# Side-chain swaps in a nanobody against a Pseudoclavibacter diphosphokinase

The target is 2-amino-4-hydroxy-6-hydroxymethyldihydropteridine diphosphokinase from an unclassified Pseudoclavibacter: MNENSQPSASRAAVIALGSNLGDTGATLQAAVRDLGATAGITVERMSRIHETVAVSLDGPDPSRPRFANAVALISTTLEPLPLLHALQAIEQRHHRRRDVRWGDRTLDLDIVDIPGVRLQTAELTVPHVRAAERDFVLAPWAEIDPTATLSGTPIVELLARVRSEGQES

The starting binder is a nanobody: EVQLVESGGGVVQPGGSLRLSCAASGSIFSYSDMAWYRQAPGKQRELVALIYRSGGTDSADSVKGRFTISRVNAKDTVYLQMNSLRPEDTALYYCYMLEGMFGSELEYWGQGTLVTVSS

Co-folded model of the target and the binder:
């Protein structure tokens, strides 16, 4: 028996989805279908879609279009960089509007975490550097995987931390 | 702690070329969309060219065919190649970065680099 006779190992990954342009709910549903149609990706769960206030450098900014956000738990046989490229290909299929105002996003797909993987390269950082700072990632993630950890810290604790900091003047 | 530092501006004759560079620090450059804006004296700041994190680009009609935006993620750097420069391209050119991870719109601006096109 040799190593090459076995299928590639499958691993868990956490994908964040976001959109603030057009029919955002339909866009996120289509993106999840595209994920599941990608060779080497199986979608295990998807959170409900959360509507969130855009966050600027000065904090939440309700004058900006609101985002639709969700998290998907996937199983994948793809290595991290090929996985990123697959996500980017899906994003490209949804960035077809030439008249989109600069700053509005049809679809963002980001790798939040791949348990057991730590990477820091010019193209990809795992876990995502912003994951611990964003309730619009942590809330939908905790909804579908409340016992998950990010770098050893329970994500429900991270979510509580972010929400308490966001409430201060 | 994100900083954007432009360089490459200067004085050039009509028809000449310049290449602007913008080096980013303190951010995950590969997750950001980048753009160049310009502001001529007495005018509003306007978009010149943009490049998405996925590599797609667009530019203002007034510079199409003359200016090309590009990026090198390994260097955390975005470039603006400006050819066939005209006096009306004279402006302060600003680097702009949008770190827009799914619900955040963190906008950063450089200090600007001056381009003067004169005979």
């Amino acid at each position: 028996m040799n190593e090459n006779s076995q299928p590639s190992a499958s691993r868990a990954a956490v994908i964040a989805l976001g959109s603030n342009l057009g029919d955002t709910g339909a866009t996120l549903q289509a993106a999840v279908r595209d994920l599941g149609a990608t060779a080497g990706i199986t979608v295990e769960r998807m959170s409900r879609i959360h509507e969130t206030v855009a966050v600027s450098l000065d904090g939440p900014d309700p004058s900006r279009p609101r985002f639709a956000n969700a998290v998907a738990l996937i199983s994948t046989t793809l290595e991290p960089l090929p996985l990123l490229h697959a996500l980017q290909a899906i994003e490209q299929r949804h960035h077809r509007r030439r008249d989109v105002r600069w700053g509005d996003r049809t679809l963002d797909l980001d790798i939040v975490d791949i348990p057991g993987v730590r990477l820091q390269t010019a193209e990809l950082t795992v876990p995502h550097v912003r994951a611990a700072e964003r309730d619009f990632v942590l809330a939908p993630w905790a909804e579908i995987d409340p016992t998950a950890t990010l770098s050893g810290t329970p994500i429900v604790e991270l979510l509580a931390r972010v929400r308490s900091e966001g409430q201060e003047s | 702690e994100v900083q954007l530092v432009e360089s490459g501006g200067g004085v050039v004759q009509p028809g000449g070329s310049l290449r602007l560079s913008c080096a980013a620090s303190g951010s995950i450059f590969s997750y950001s969309d980048m753009a160049w804006y310009r502001q001529a004296p007495g005018k509003q700041r306007e978009l010149v060219a943009l490049i998405y994190r996925s590599g797609g680009t667009d530019s203002a009609d007034s510079v199409k065919g003359r200016f090309t935006i590009s990026r090198v993620n390994a260097k955390d750097t975005v470039y603006l190649q400006m050819n066939s420069l005209r006096p009306e391209d004279t402006a302060l050119y600003y680097c702009y970065m949008l770190e827009g991870m799914f619900g955040s719109e963190l906008e950063y601006w450089g200090q600007g680099t001056l381009v003067t096109v004169s005979s």

Numbering is sequential along each chain, not by an antibody scheme. All structures and binding effects here come from computation, not experiment.

The site mixes charge with nonpolar surface. The binder's CDR1 lies along target residues 122–128, and CDR2 meets the target's Glu91, Asp108 and Asp110. CDR3 reaches target Phe67, Phe136 and the loop around Val55, while framework residues help cover target Trp102. This starting design is the current lead until another improves on it.

## Met101Lys

Due to Met101Lys, the predicted interaction is undermined. The binder's CDR3 methionine packs against target Asp110, His128 and Arg130, whereas lysine keeps only His128. Lysine forms no salt bridge with the aspartate, and its charge may be unwelcome near the arginine. Met101 stays.

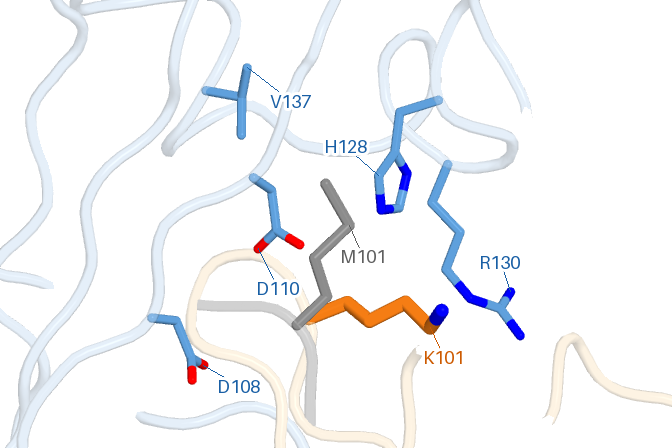
Met101Lys near target Asp110, His128 and Arg130, with the old side chain gray, the new one orange and target residues blue. Each close-up shows one of several predicted models, with close polar atoms joined by dashes; some don't hold up in repeat predictions, and the text doesn't count them.

## Tyr96Leu/Gly103Glu

Tyr96Leu/Gly103Glu, when placed in the current lead, unfavorably shifts predicted binding. Both swaps lie in CDR3. Leucine loses the tyrosine's packing on target Trp102. Glutamate gives up glycine's backbone hydrogen bond to target Val55 and sets a charge against target Phe67 and Phe136. Either change could be costly, and neither is kept.

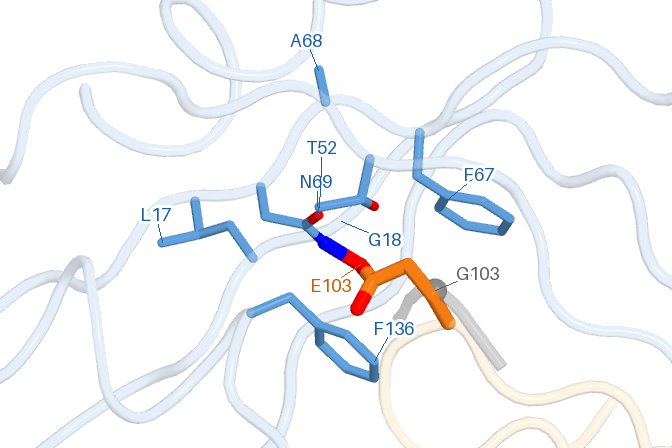
Gly103Glu near target Phe67, Asn69 and Phe136.

## Leu98Tyr

With the current lead as the baseline, Leu98Tyr keeps predicted affinity about level. Both CDR3 side chains pack on the target's Gly103 and Arg105, and tyrosine adds a hydrogen bond to that glycine's backbone. The bond may only repay the cost of taking the hydroxyl out of water. Leu98 remains.

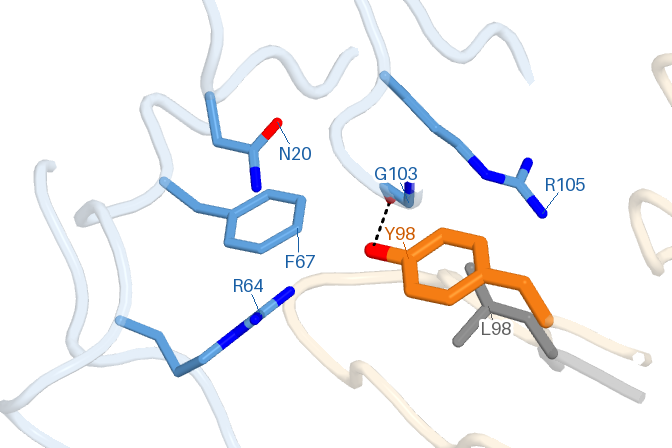
Leu98Tyr beside target Gly103 and Arg105.

## Gly100Arg

For Gly100Arg, the computed verdict is beneficial. This CDR3 glycine only grazes target Arg105 and Asp108. Arginine forms a salt bridge with Asp108, packs on target Phe67 and Arg105, and hydrogen-bonds to target Asn20 and the Arg105 backbone. These gains apparently outweigh bringing two positive charges close together. This design becomes the current lead.

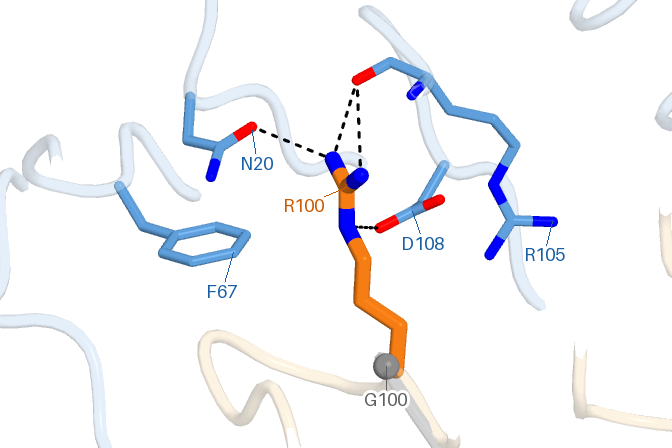
Gly100Arg among target Asn20, Phe67, Arg105 and Asp108.

## Tyr31Phe

Tyr31Phe in the binder's CDR1 is expected to leave affinity intact. Removing the hydroxyl costs a hydrogen bond to the backbone of target Thr125, but the ring stays on target His128 and adds packing on Thr125 and Val129. The trade seems even, and Tyr31 stays.

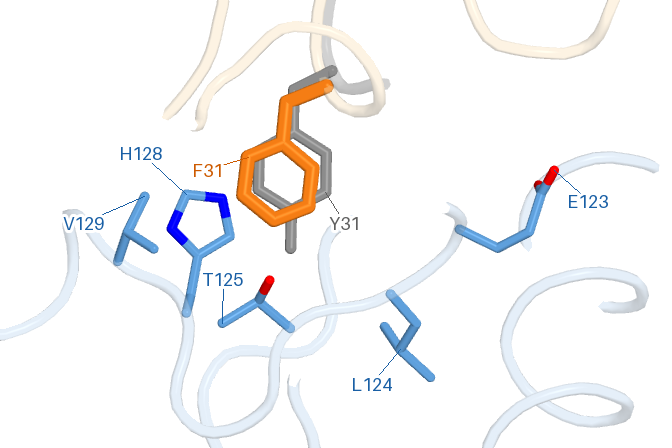
Tyr31Phe beside target Thr125, His128 and Val129.

## Glu99Trp

With Glu99Trp, the modelled interaction is essentially undisturbed. In the current lead, this CDR3 glutamate makes little contact with target Arg130. Tryptophan packs against that arginine, but other contacts lapse, including binder Ile28 on target Val129, perhaps cancelling the gain. The swap is dropped.

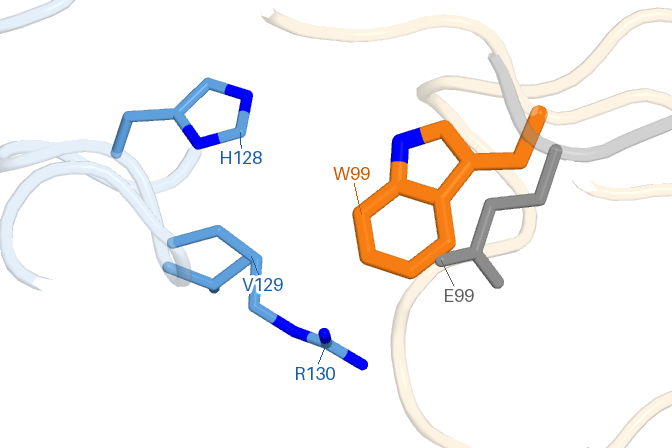
Glu99Trp near target His128, Val129 and Arg130.

## Gly103Phe/Glu105Ile

Gly103Phe/Glu105Ile, placed in the current lead's CDR3, leaves predicted binding about where it was. Phenylalanine packs into a pocket that includes target Ala16, Phe67 and Phe136, but loses glycine's backbone hydrogen bond to target Val55. Isoleucine exchanges glutamate's salt bridge with target Arg64 and hydrogen bond to target Asn20 for nonpolar packing. New packing may balance lost polar bonds. Neither swap is carried forward.

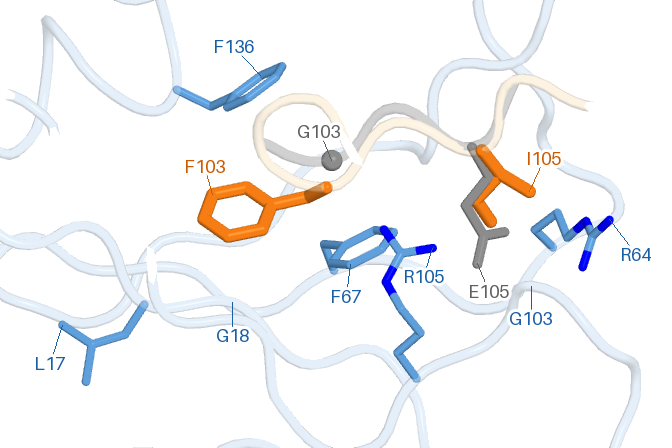
Gly103Phe/Glu105Ile among target Arg64, Phe67 and Phe136.

## Arg100Gly/Leu106Val

Relative to the current lead, Arg100Gly/Leu106Val lowers predicted affinity. Restoring glycine in CDR3 removes the salt bridge to target Asp108, along with the arginine's hydrogen bonds and packing. Valine still touches target Ser56 and Leu57, as leucine does. Since Gly100Arg helps on its own, its reversal is the likely cause. Arg100 and Leu106 stay.

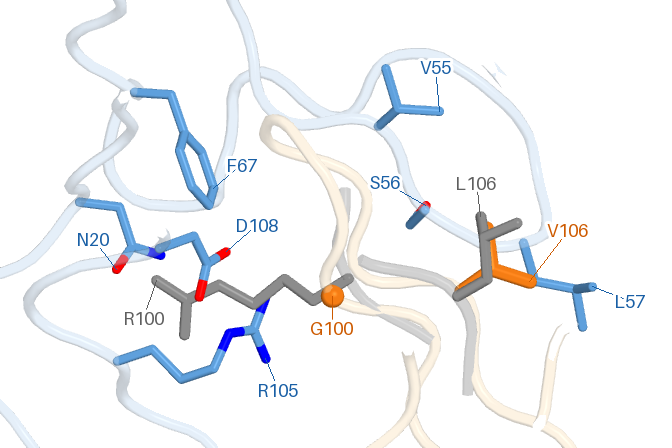
Arg100Gly/Leu106Val with target Asn20, Ser56, Leu57 and Asp108.

## Ile28Leu

The computed verdict on Ile28Leu is favorable. The CDR1 isoleucine packs on target Val129, while leucine reaches target Arg130 as well. The side chains are the same size, so leucine's more distant branch point probably fits this surface better. Binder Ala60 also gains contact with target Trp102. Leu28 joins Arg100 in the current lead.

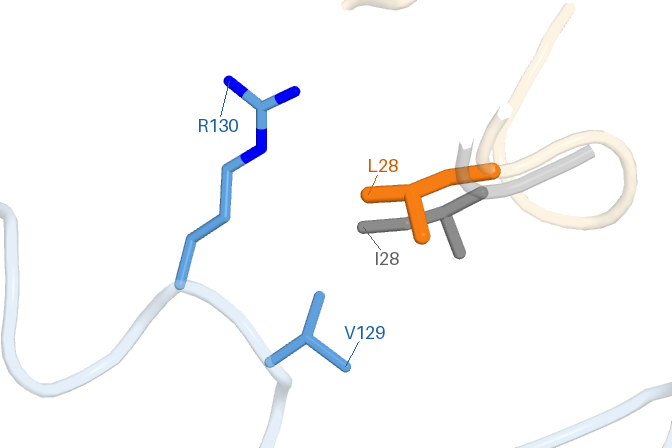
Ile28Leu beside target Val129 and Arg130.

## Gly56Val/Glu99Gln

Gly56Val/Glu99Gln in the binder is expected to raise affinity. In CDR2, valine packs against target Gln92, which glycine hardly reaches. In CDR3, Glu99 has a salt bridge to target Arg130 in the current lead, whereas glutamine makes no lasting contact. The added packing is a plausible benefit, but neither swap is tested alone. Both enter the current lead.

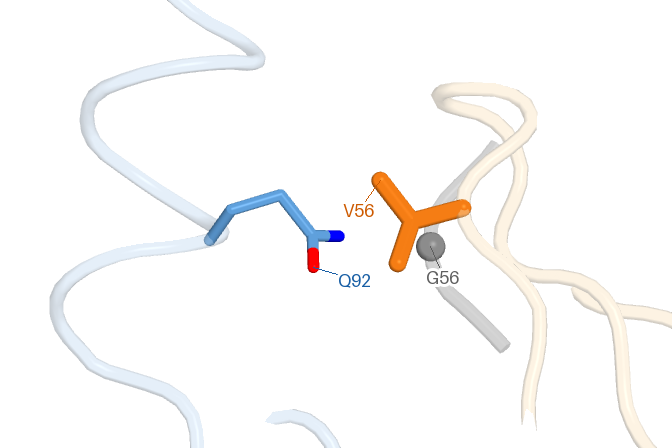
Gly56Val beside target Gln92.

## Tyr52Ser

Due to Tyr52Ser, the predicted interaction weakens. The CDR2 tyrosine lies against target Gln92, His95 and Arg105, while serine only brushes His95. Binder Val56 picks up packing on that histidine, but apparently cannot replace a broad aromatic ring. Tyr52 stays.

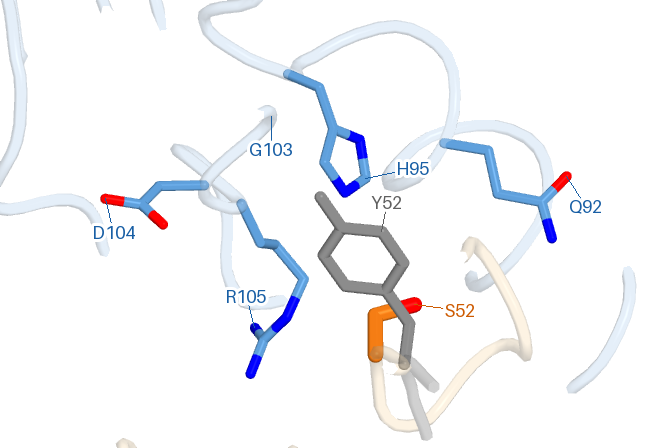
Tyr52Ser near target Gln92, His95 and Arg105.

## Gly103His/Ser104Val

Introduced into the current lead, Gly103His/Ser104Val shifts predicted binding unfavorably. In CDR3, histidine keeps the backbone hydrogen bond to target Val55 and adds packing on target Phe67 and Phe136. Valine packs on Val55, which serine only skims. Meanwhile, binder Ser30 and Tyr31 lose their hydrogen bonds to the target backbone, suggesting that the extra bulk displaces CDR1. Both swaps are discarded.

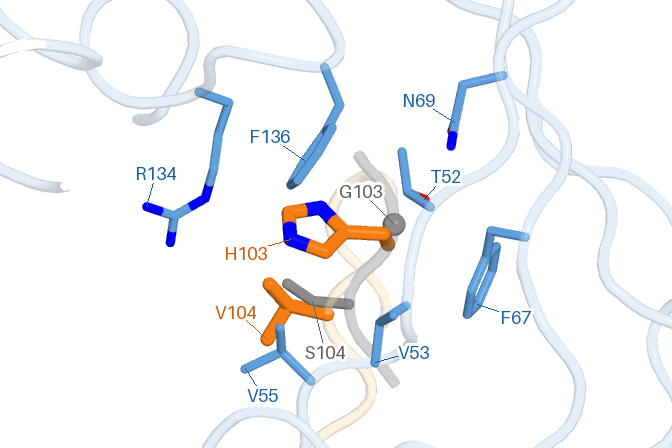
Gly103His/Ser104Val near target Val55, Phe67 and Phe136.

## Gly103Phe

Against the current lead, Gly103Phe alone lowers predicted affinity. The ring packs on target Gly18, Phe67, Asn69 and Phe136, and the backbone hydrogen bond to target Val55 survives, so the contacts do not explain the loss. CDR3 may prefer glycine's flexibility here. The earlier neutral result involves both Glu105Ile and a different lead, either of which could offset that cost. The binder keeps Gly103.

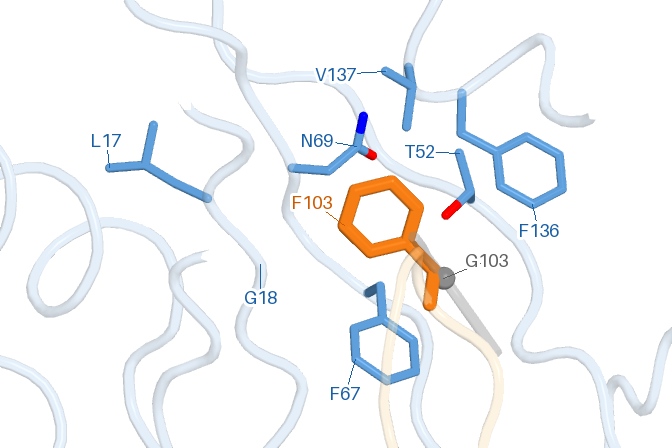
Gly103Phe among target Gly18, Phe67, Asn69 and Phe136.

## Arg53His

For Arg53His, the computed verdict is detrimental. The CDR2 arginine forms salt bridges with target Glu91 and Asp110 and hydrogen-bonds to the backbone of target Leu109. Histidine manages a hydrogen bond to Glu91 and retains packing on target Arg105. Shorter and mostly uncharged, it probably cannot satisfy this acidic patch. Arg53 stays.

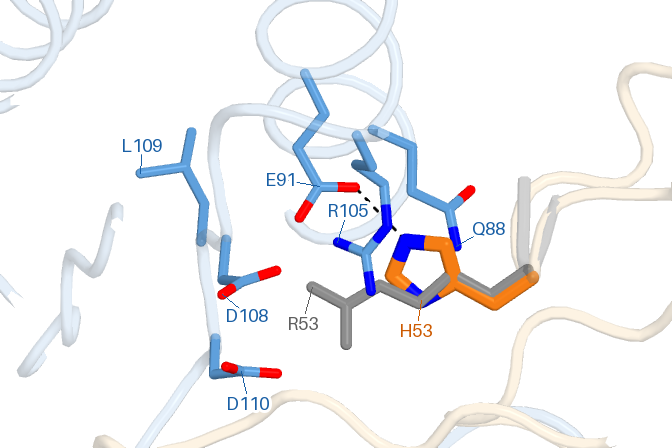
Arg53His near target Glu91, Arg105, Leu109 and Asp110.

## Leu106Ile

Leu106Ile in the binder is expected to leave affinity essentially unchanged. Both isomers pack on target Ser56 and Leu57, so this CDR3 position seems tolerant of altered branching. Leu106 is retained.

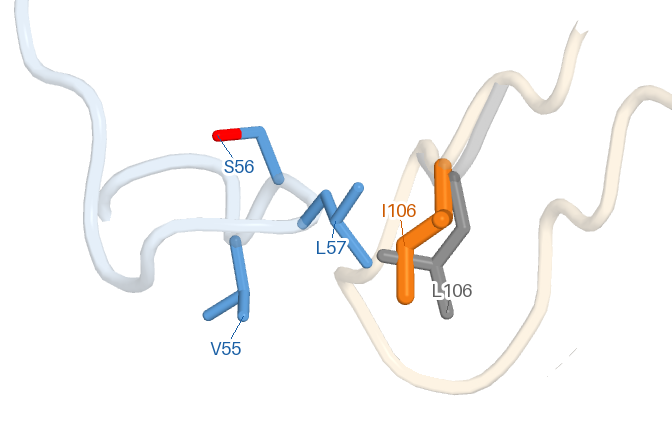
Leu106Ile beside target Val55, Ser56 and Leu57.

## The resulting nanobody

The best design carries Ile28Leu/Gly56Val/Glu99Gln/Gly100Arg. It is predicted to bind far better than the start, with a confidently modelled interface.

Its sequence is: EVQLVESGGGVVQPGGSLRLSCAASGSLFSYSDMAWYRQAPGKQRELVALIYRSGVTDSADSVKGRFTISRVNAKDTVYLQMNSLRPEDTALYYCYMLQRMFGSELEYWGQGTLVTVSS

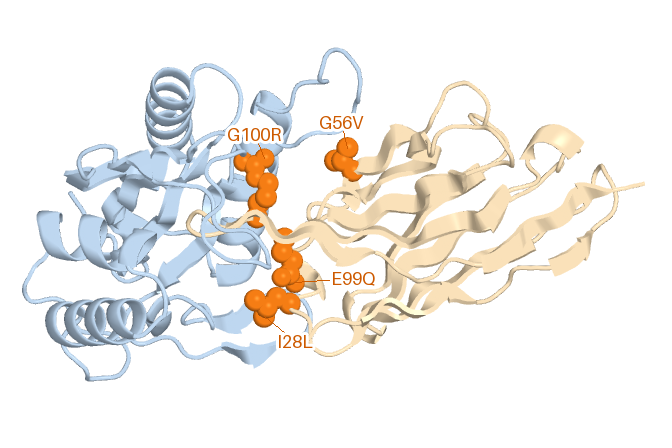
The final complex, with the target pale blue, the binder pale orange and side chains that differ from the start as orange spheres.

## What this target wants

The predictions favor long, positive side chains at the target's acidic patch: binder Arg53 for Glu91 and Asp110, and binder Arg100 for Asp108. Around these, they favor well-fitted packing from Leu28 on target Val129 and Arg130, Tyr52 on target Gln92 and His95, and Met101 on target His128 and Arg130. Binder Val56 and Gln99 are supported only as a pair.

The model also places binder Phe102 against target Ala16, Val112 and Val137, pairs binder Asp33 with target Arg105, and covers target Trp102 with binder Leu47 and Leu50, though no swap tests these positions.

Binder positions 31, 98 and 106 tolerate the aromatic or aliphatic alternatives tried. The predictions argue against lysine at 101, histidine at 53, serine at 52 and glycine at 100. At binder position 103 they favor glycine, since no design with a larger residue there improves predicted binding, despite the added contacts.